# Shaping a minibinder for a bacterial tRNA deaminase

The target is a bacterial tRNA-specific adenosine deaminase: MNDNYYMRLAMKQAKAAAKEGEVPIGAVIVKNGKVIARAHNRRNASKNAVGHAEVLAIQRACKKTGDWRLSGCTLYVTLEPCVMCLGACYNARLPRVVFGAYDLSGEGCVQLAEQIGTTLNHHLELCGGVEEEACSDMLTEFFKQKRQK

The starting binder has 94 residues: NERRARELAREAVRDLLENFDFLSEASRAALRVFYDFLENPDIPPEEITAESVIARVAAEAAENGGVRESEISQLSRDLLRKMIRLFKHFLAQQ

Predicted complex (target, then binder):
């Protein structure tokens, strides 16, 4: 299975968030070709400022593996992580994070990732643009439908 | 219109280059080439891609020295793609 396949699984989680009235952001964590955690955005439903798909997925993966370190794992998320979530990925020792759409609102981490990577004692590979258009289209359609109501 | 979208994108790139002193040389080179493409009305929006910008960076390095393609990290490519996506977003709003 390749990155596109796992991003499509994250997109399925994003669609579940949309059905709950949440911004459609989804995440999965993969180890050795197996999905060990799935999550989607639940910030409003859970009344939790840090209820982001990435954080929830990390929490679930750590519980499943019984370790706070997610060595050998890849996180797939449908939208560019914010700085908080990138920090959570570093704290979890994730070696690889893959995202779909770029966050054009200015809250995404990409423009700061070089500085963050040089100041933290852990190497993390960040790769974007996987299933980019499909991930971006979900967000665009979600906000278009909310505006029409 | 297209001219306005190019202006907005150039302003965004300029702000990034001026306010983020820690950007790598590869990121700066890619963003400056992207800026130059945005200034050139003979380059249509559909030809402004991460691939075409990176090809120009590599060509300039081969001719005059500078950042070689092998020195352009995935992170620099992602930053470039993000800025190109922002330009396309401005186009869609026109």
């Amino acid at each position: 299975m390749n990155d596109n396949y796992y991003m499509r699984l994250a997109m399925k989680q994003a669609k579940a968030a949309a059905k709950e009235g949440e911004v459609p952001i989804g995440a999965v964590i993969v180890k050795n070709g197996k999905v060990i955690a799935r999550a989607h955005n639940r910030r409003n439903a859970s009344k939790n400022a840090v209820g982001h798909a990435e954080v929830l997925a990390i929490q679930r993966a750590c519980k499943k593996t019984g370790d706070w370190r997610l060595s050998g794992c890849t996180l797939y998320v449908t939208l560019e992580p914010c700085v908080m979530c990138l920090g959570a990925c570093y704290n979890a020792r994730l070696p690889r994070v893959v995202f779909g759409a770029y966050d054009l609102s200015g809250e995404g981490c990409v423009q700061l990732a070089e500085q963050i990577g040089t100041t933290l004692n852990h190497h993390l590979e960040l790769c974007g643009g996987v299933e980019e258009e499909a991930c971006s289209d979900m967000l665009t359609e979600f906000f278009k439908q909310k505006r029409q109501k | 219109n297209e001219r306005r979208a190019r202006e907005l994108a150039r302003e965004a790139v300029r702000d990034l280059l001026e306010n983020f002193d820690f950007l790598s040389e590869a990121s700066r080179a890619a963003l400056r080439v992207f800026y130059d493409f945005l200034e050139n009305p003979d380059i249509p929006p559909e030809e402004i891609t991460a691939e075409s910008v990176i090809a120009r960076v590599a060509a300039e390095a081969a001719e005059n020295g500078g950042v070689r393609e092998s020195e352009i990290s995935q992170l620099s490519r992602d930053l470039l793609r993000k800025m190109i996506r922002l330009f396309k977003h401005f186009l869609a709003q026109q």

The target site combines a helical stretch around Val110 to Gln115, strands carrying Phe99 and Glu125 to Gly128, and a loop bearing Tyr102 and Leu104. The target's Glu80, Glu114 and Glu132 add negative charge. The binder meets this surface mainly with its fourth helix and the loop leading into its second.

All structures and binding outcomes here are computed predictions, not measurements. Each design mutates the parent sequence, meaning the best one so far.

## 1. Position 24

With aspartate in place of Ser24, the binder is predicted to bind far more weakly than the parent sequence. This loop serine hydrogen-bonds to the target's Glu114 through both backbone and side chain. The mutant has no reliable placement, plausibly because aspartate brings a negative charge up against another. Ser24 stays.

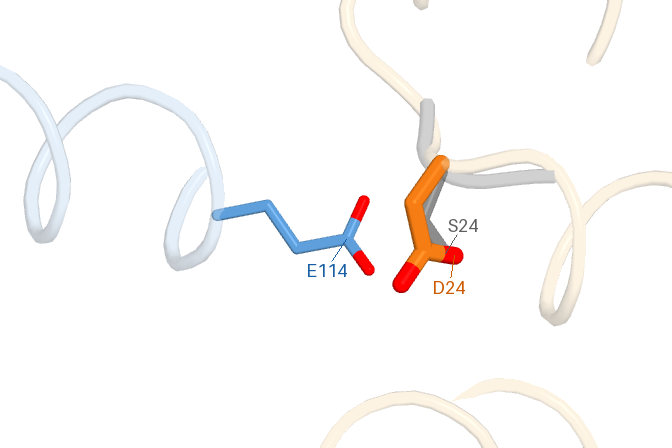
Aspartate in place of Ser24, overlaid on the parent's pose near target Glu114, with the old side chain gray, the new one orange and target residues blue. These views use one predicted model apiece and draw its polar contacts as dashes; the text follows the consensus of the predictions, so the two can differ.

## 2. Positions 24, 81 and 85

For glutamate in place of Ser24, valine in place of Arg81 and glutamine in place of Arg85, the computed verdict is strongly detrimental. In the parent sequence, Arg81 rests against target Tyr102, and Arg85 forms a salt bridge with target Glu132. No convincing complex emerges. Adding an acid while removing two positive charges probably suits this acidic site poorly, though the effects cannot be separated.

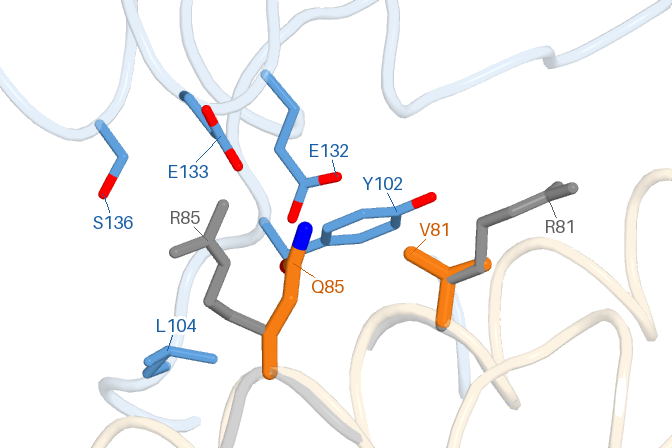
Glutamine in place of Arg85 and valine in place of Arg81, overlaid on the parent's pose near target Tyr102, Leu104 and Glu132.

## 3. Position 82

Predicted affinity with alanine in place of Lys82 is severely compromised. From the fourth helix, the lysine reaches the target to pair with Glu80, lie against Tyr102 and hydrogen-bond to Gln111. Alanine has neither the length nor the charge for this, and the mutant's binding position becomes uncertain, suggesting that Lys82 is an anchor.

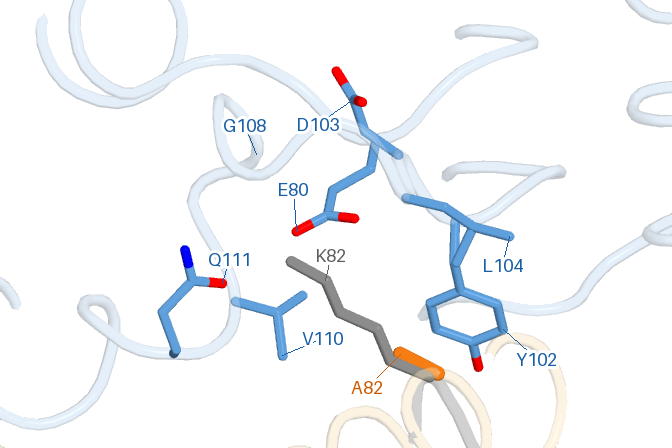
Alanine in place of Lys82, overlaid on the parent's pose near target Glu80, Tyr102 and Gln111.

## 4. Position 78

Carrying threonine in place of Asp78, the binder forms a stronger predicted interaction than the parent sequence. The aspartate, on the fourth helix, hydrogen-bonds to the target's Tyr102 and Gly128 backbone. Threonine instead bonds to the target's Leu126 backbone and nestles against Phe99 and Val110. Its hydroxyl and methyl groups seem to suit this partly greasy spot better than a charge does. The mutation is carried forward.

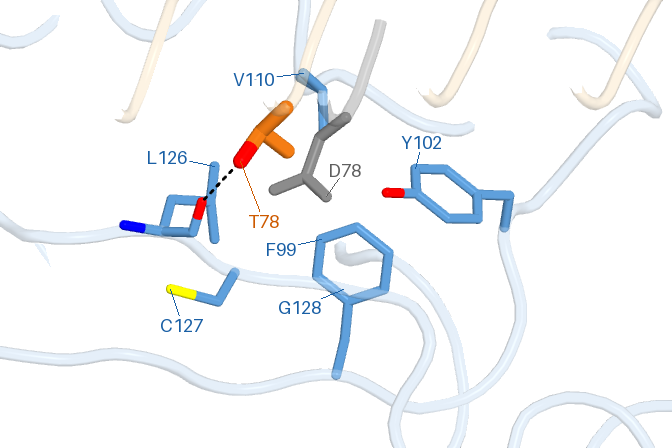
Threonine in place of Asp78, with target Phe99, Tyr102, Val110, Leu126 and Gly128.

## 5. Positions 20, 22 and 82

Tyrosine in place of Phe20, threonine in place of Phe22 and leucine in place of Lys82 are together predicted to be very harmful. The parent's loop phenylalanines cover target Gln111, Leu112 and Gln115, but the mutant cannot be placed with confidence. Losing the lysine's salt bridge could be enough, given design 3, although the loop changes may contribute.

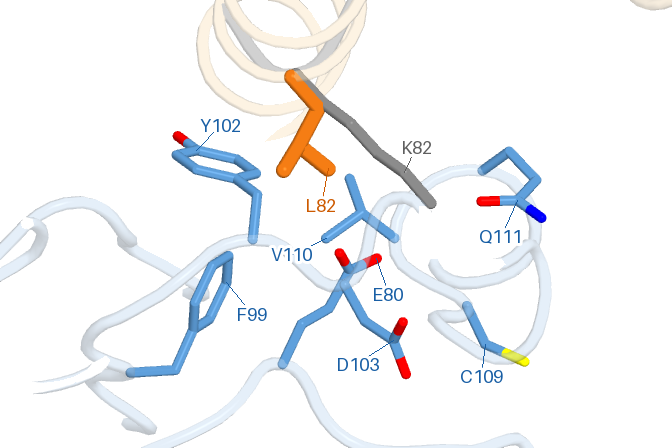
Leucine in place of Lys82, overlaid on the parent's pose near target Glu80, Tyr102 and Gln111.

## 6. Positions 74 and 75

Modelled affinity with serine in place of Gln74 and valine in place of Leu75 is greatly improved. Binder residue 74 keeps touching target Glu125, leaves Cys127 and gains a hydrogen bond to the Leu126 backbone. Where the leucine meets target Ala113, Glu114 and Leu126, valine meets only Glu114. Smaller side chains may let the fourth helix sit more snugly against the target strand, but neither can be credited alone. Both join the parent sequence.

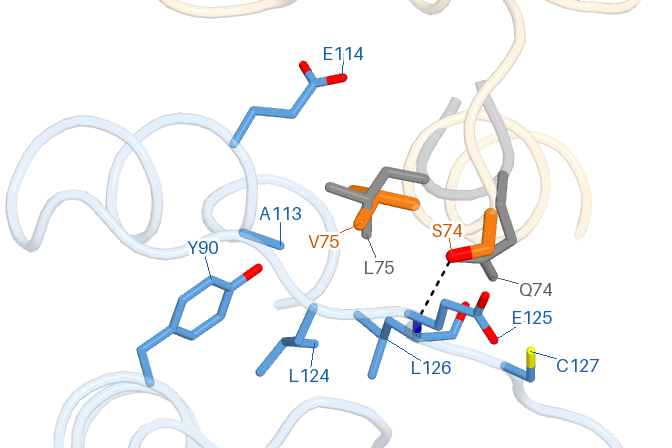
Serine in place of Gln74 and valine in place of Leu75, with target Glu114, Glu125, Leu126 and Cys127.

## 7. Positions 74, 82 and 86

With methionine in place of Ser74, leucine in place of Lys82 and methionine in place of Leu86, the expected interaction is far weaker. The mutations remove the hydroxyl that bonds to target Leu126 and the charge that pairs with target Glu80, and alter a neighbor of target Leu104. There is no trustworthy complex to inspect, as in the earlier designs lacking Lys82.

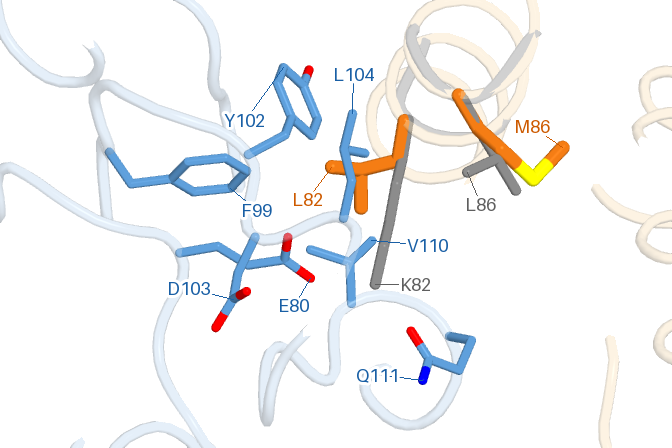
Leucine in place of Lys82 and methionine in place of Leu86, overlaid on the parent's pose near target Glu80, Tyr102 and Leu104.

## 8. Positions 9, 16 and 36

For glutamine in place of Ala9, glutamine in place of Leu16 and serine in place of Asp36, the computed verdict is inconsequential. Binder positions 9 and 36, in the first and second helices, make no lasting target contact in either form. Leu16 leans on target Gln111, which its replacement only grazes, so that contact appears to matter little. The parent sequence is retained.

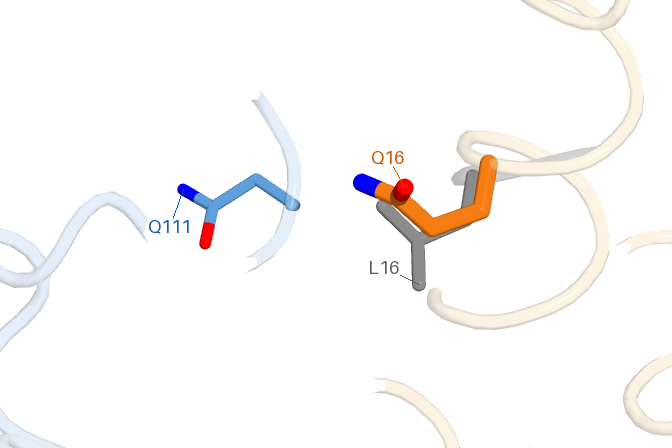
Glutamine in place of Leu16, beside target Gln111.

## 9. Positions 74, 78 and 89

Predicted affinity is compromised by glutamine in place of Ser74, aspartate in place of Thr78 and leucine in place of His89. The first two restore starting residues, and both give up their hydrogen bonds to the target's Leu126 backbone. Asp78 bonds to target Tyr102 and Gly128 again but does not reach Phe99. Binder residue 89 touches target Leu104 either way, so the reversions are the likelier cause.

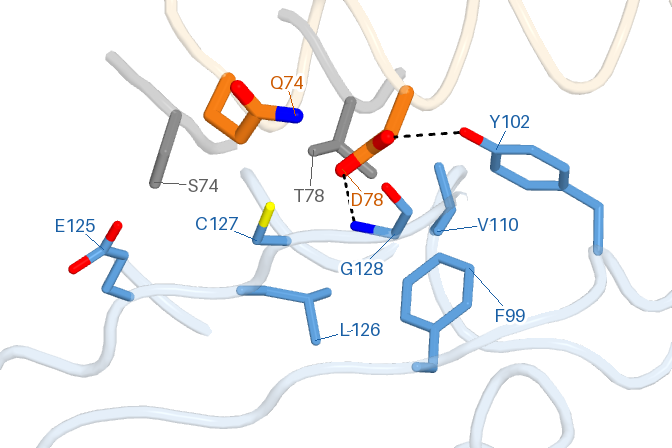
Aspartate in place of Thr78 and glutamine in place of Ser74, with target Phe99, Tyr102 and Glu125 to Gly128.

## 10. Positions 75, 79 and 85

Carrying tryptophan in place of Val75, methionine in place of Leu79 and isoleucine in place of Arg85, the binder has a far weaker modelled interaction. In the parent sequence, Val75 sits against target Glu114, and Leu79 against target Val110 and Gln111. The mutant finds no dependable binding position. Tryptophan may crowd the interface, and isoleucine cannot replace the salt bridge to target Glu132.

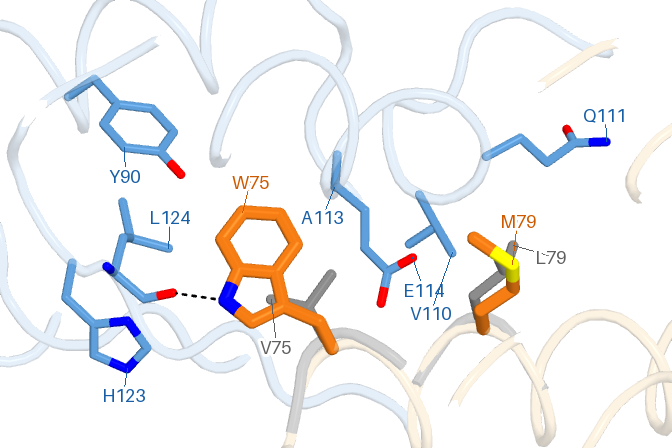
Tryptophan in place of Val75 and methionine in place of Leu79, with target Tyr90, Val110, Gln111 and Glu114.

## 11. Positions 9 and 80

The prediction for glutamine in place of Ala9 and alanine in place of Leu80 is unfavorable. Neither binder position holds a steady contact with the target before or after, so contacts do not explain it. Since Gln9 is tolerated in design 8, one possibility is that Leu80 supports the binder's own fold.

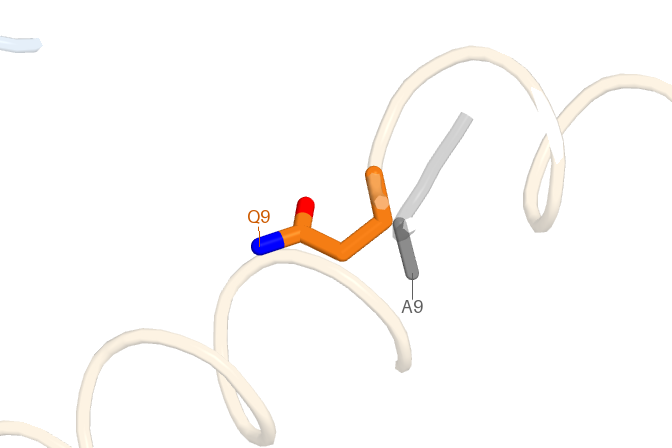
Glutamine in place of Ala9, with no target residue near enough to draw.

## 12. Positions 9, 20 and 56

Computed affinity with glutamine in place of Ala9, asparagine in place of Phe20 and glutamine in place of Arg56 is improved. In the binder's loop, Asn20 trades the ring's packing against target Gln111 and Leu112 for a hydrogen bond to the Gln111 backbone. Binder Phe22 also gains contact with target Thr118. Positions 9 and 56 stay off the interface, making Asn20 a plausible but unproven cause. All three mutations are kept.

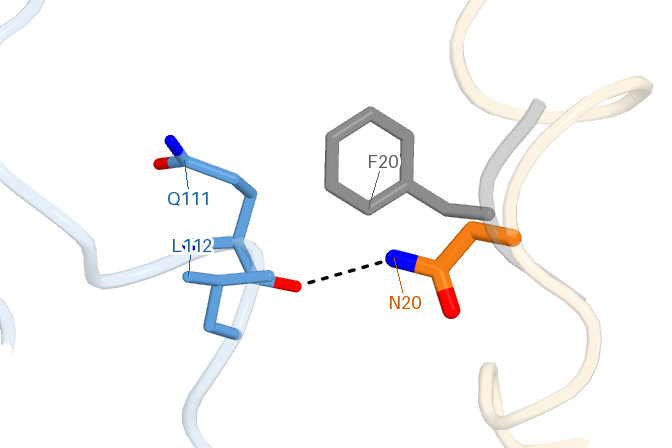
Asparagine in place of Phe20, with target Gln111 and Leu112.

## 13. Position 85

With glycine in place of Arg85, the binder is expected to hold the target more weakly than the parent sequence does. The arginine lies against target Tyr102 and forms a salt bridge with Glu132, while glycine makes no lasting contact. Those losses probably account for the decline, and glycine may also loosen the fourth helix.

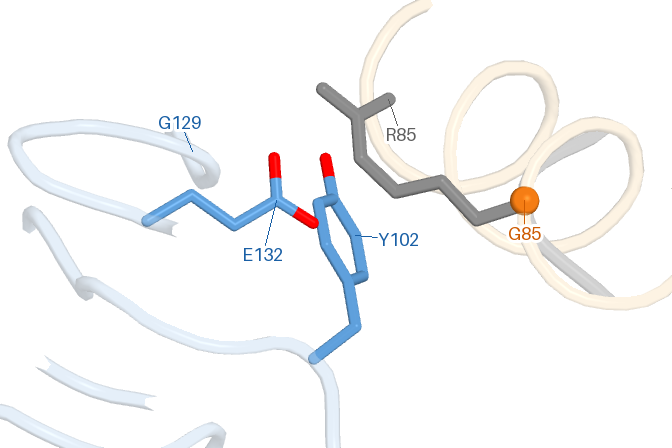
Glycine in place of Arg85, with target Tyr102 and Glu132.

## 14. Position 23

For alanine in place of Leu23, the modelled verdict is detrimental. The loop leucine only brushes the target, whereas alanine touches Glu114 and Gln115 there and bonds to Glu114 through its backbone. However, binder Asn20 loses its hydrogen bond, and Phe22 shifts from target Gln115 and Thr118 to Glu114. Leu23 may hold the loop in a shape that serves its neighbors, and it stays.

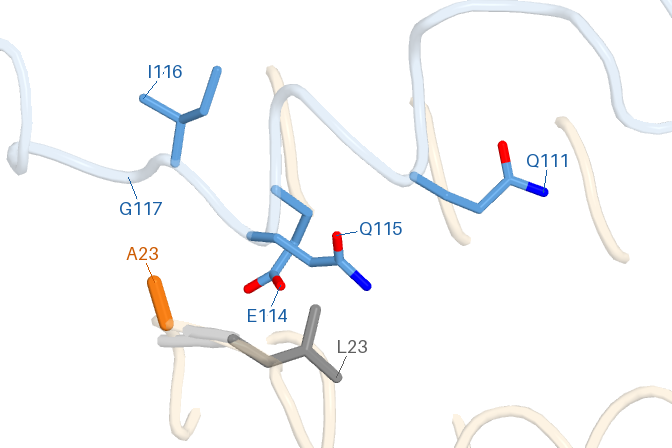
Alanine in place of Leu23, with target Gln111, Glu114 and Gln115.

## 15. Positions 27 and 74

Predicted affinity falls sharply with glycine in place of Ser27 and asparagine in place of Ser74. Asparagine preserves serine's contacts with target Glu125 and Leu126. Glycine, in the second helix, loses the hydrogen bond to target Glu114, while binder Asn20 loses its bond to target Gln111 and Phe22 leaves target Thr118. This points toward position 27, although a cost from the larger asparagine cannot be excluded.

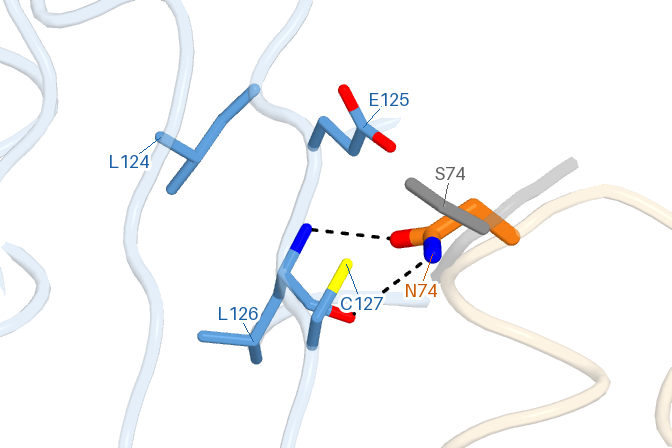
Asparagine in place of Ser74, with target Leu124 to Cys127.

## 16. Positions 22 and 27

Carrying aspartate in place of Phe22 and arginine in place of Ser27, the binder forms a far weaker predicted interaction. Arginine gains a salt bridge to target Glu114 and a bond to the Gln111 backbone. Yet aspartate gives up the ring's contacts with target Gln115 and Thr118, and binder Asn20 and Ser76 lose their hydrogen bonds to target Gln111 and Glu114, respectively. The new charge pair apparently cannot offset the disruption around it.

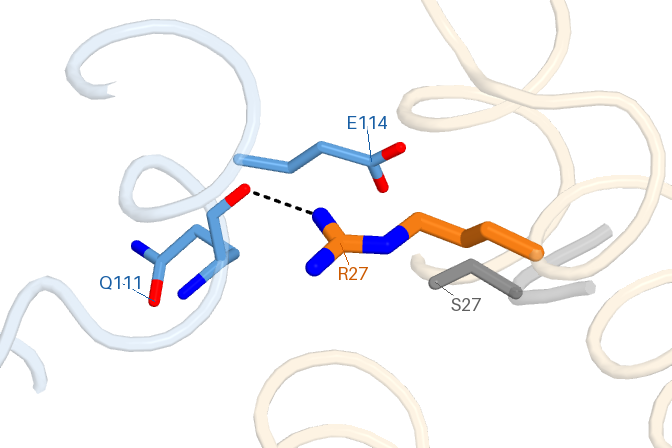
Arginine in place of Ser27, with target Gln111 and Glu114.

## What this target wants

The best sequence overall comes from design 12: NERRARELQREAVRDLLENNDFLSEASRAALRVFYDFLENPDIPPEEITAESVIAQVAAEAAENGGVRESEISSVSRTLLRKMIRLFKHFLAQQ

It carries Gln9, Asn20, Gln56, Ser74, Val75 and Thr78. Its predicted binding is far better than the starting binder's, and its interface is modelled with confidence.

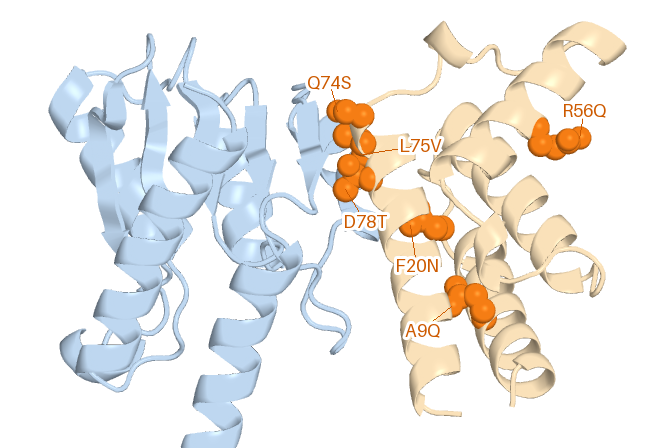
The final complex, with the target pale blue, the binder pale orange and side chains that differ from the start as orange spheres.

Along the binder's fourth helix, the predictions favor long, positive side chains facing the target's acids: Lys82 for Glu80 above all, and Arg85 for Glu132. Near the target strand they favor compact residues. Thr78 combines nonpolar packing with a hydrogen bond to the target's Leu126 backbone, and Ser74, favored together with Val75, bonds to the same residue.

In and around the binder's loop, the favored arrangement has neutral hydroxyls at Ser24 and Ser27 bonding to target Glu114. Asn20 bonds to the target backbone, Phe22 supplies aromatic packing, and Leu23 may support the loop's shape.

The predictions argue against an acid at binder position 24 and against trimming Leu23, Lys82 or Arg85. On evidence from combined mutations only, they also disfavor great bulk at 75, an acid at 22, and replacing the binder's Ser27 or Leu80.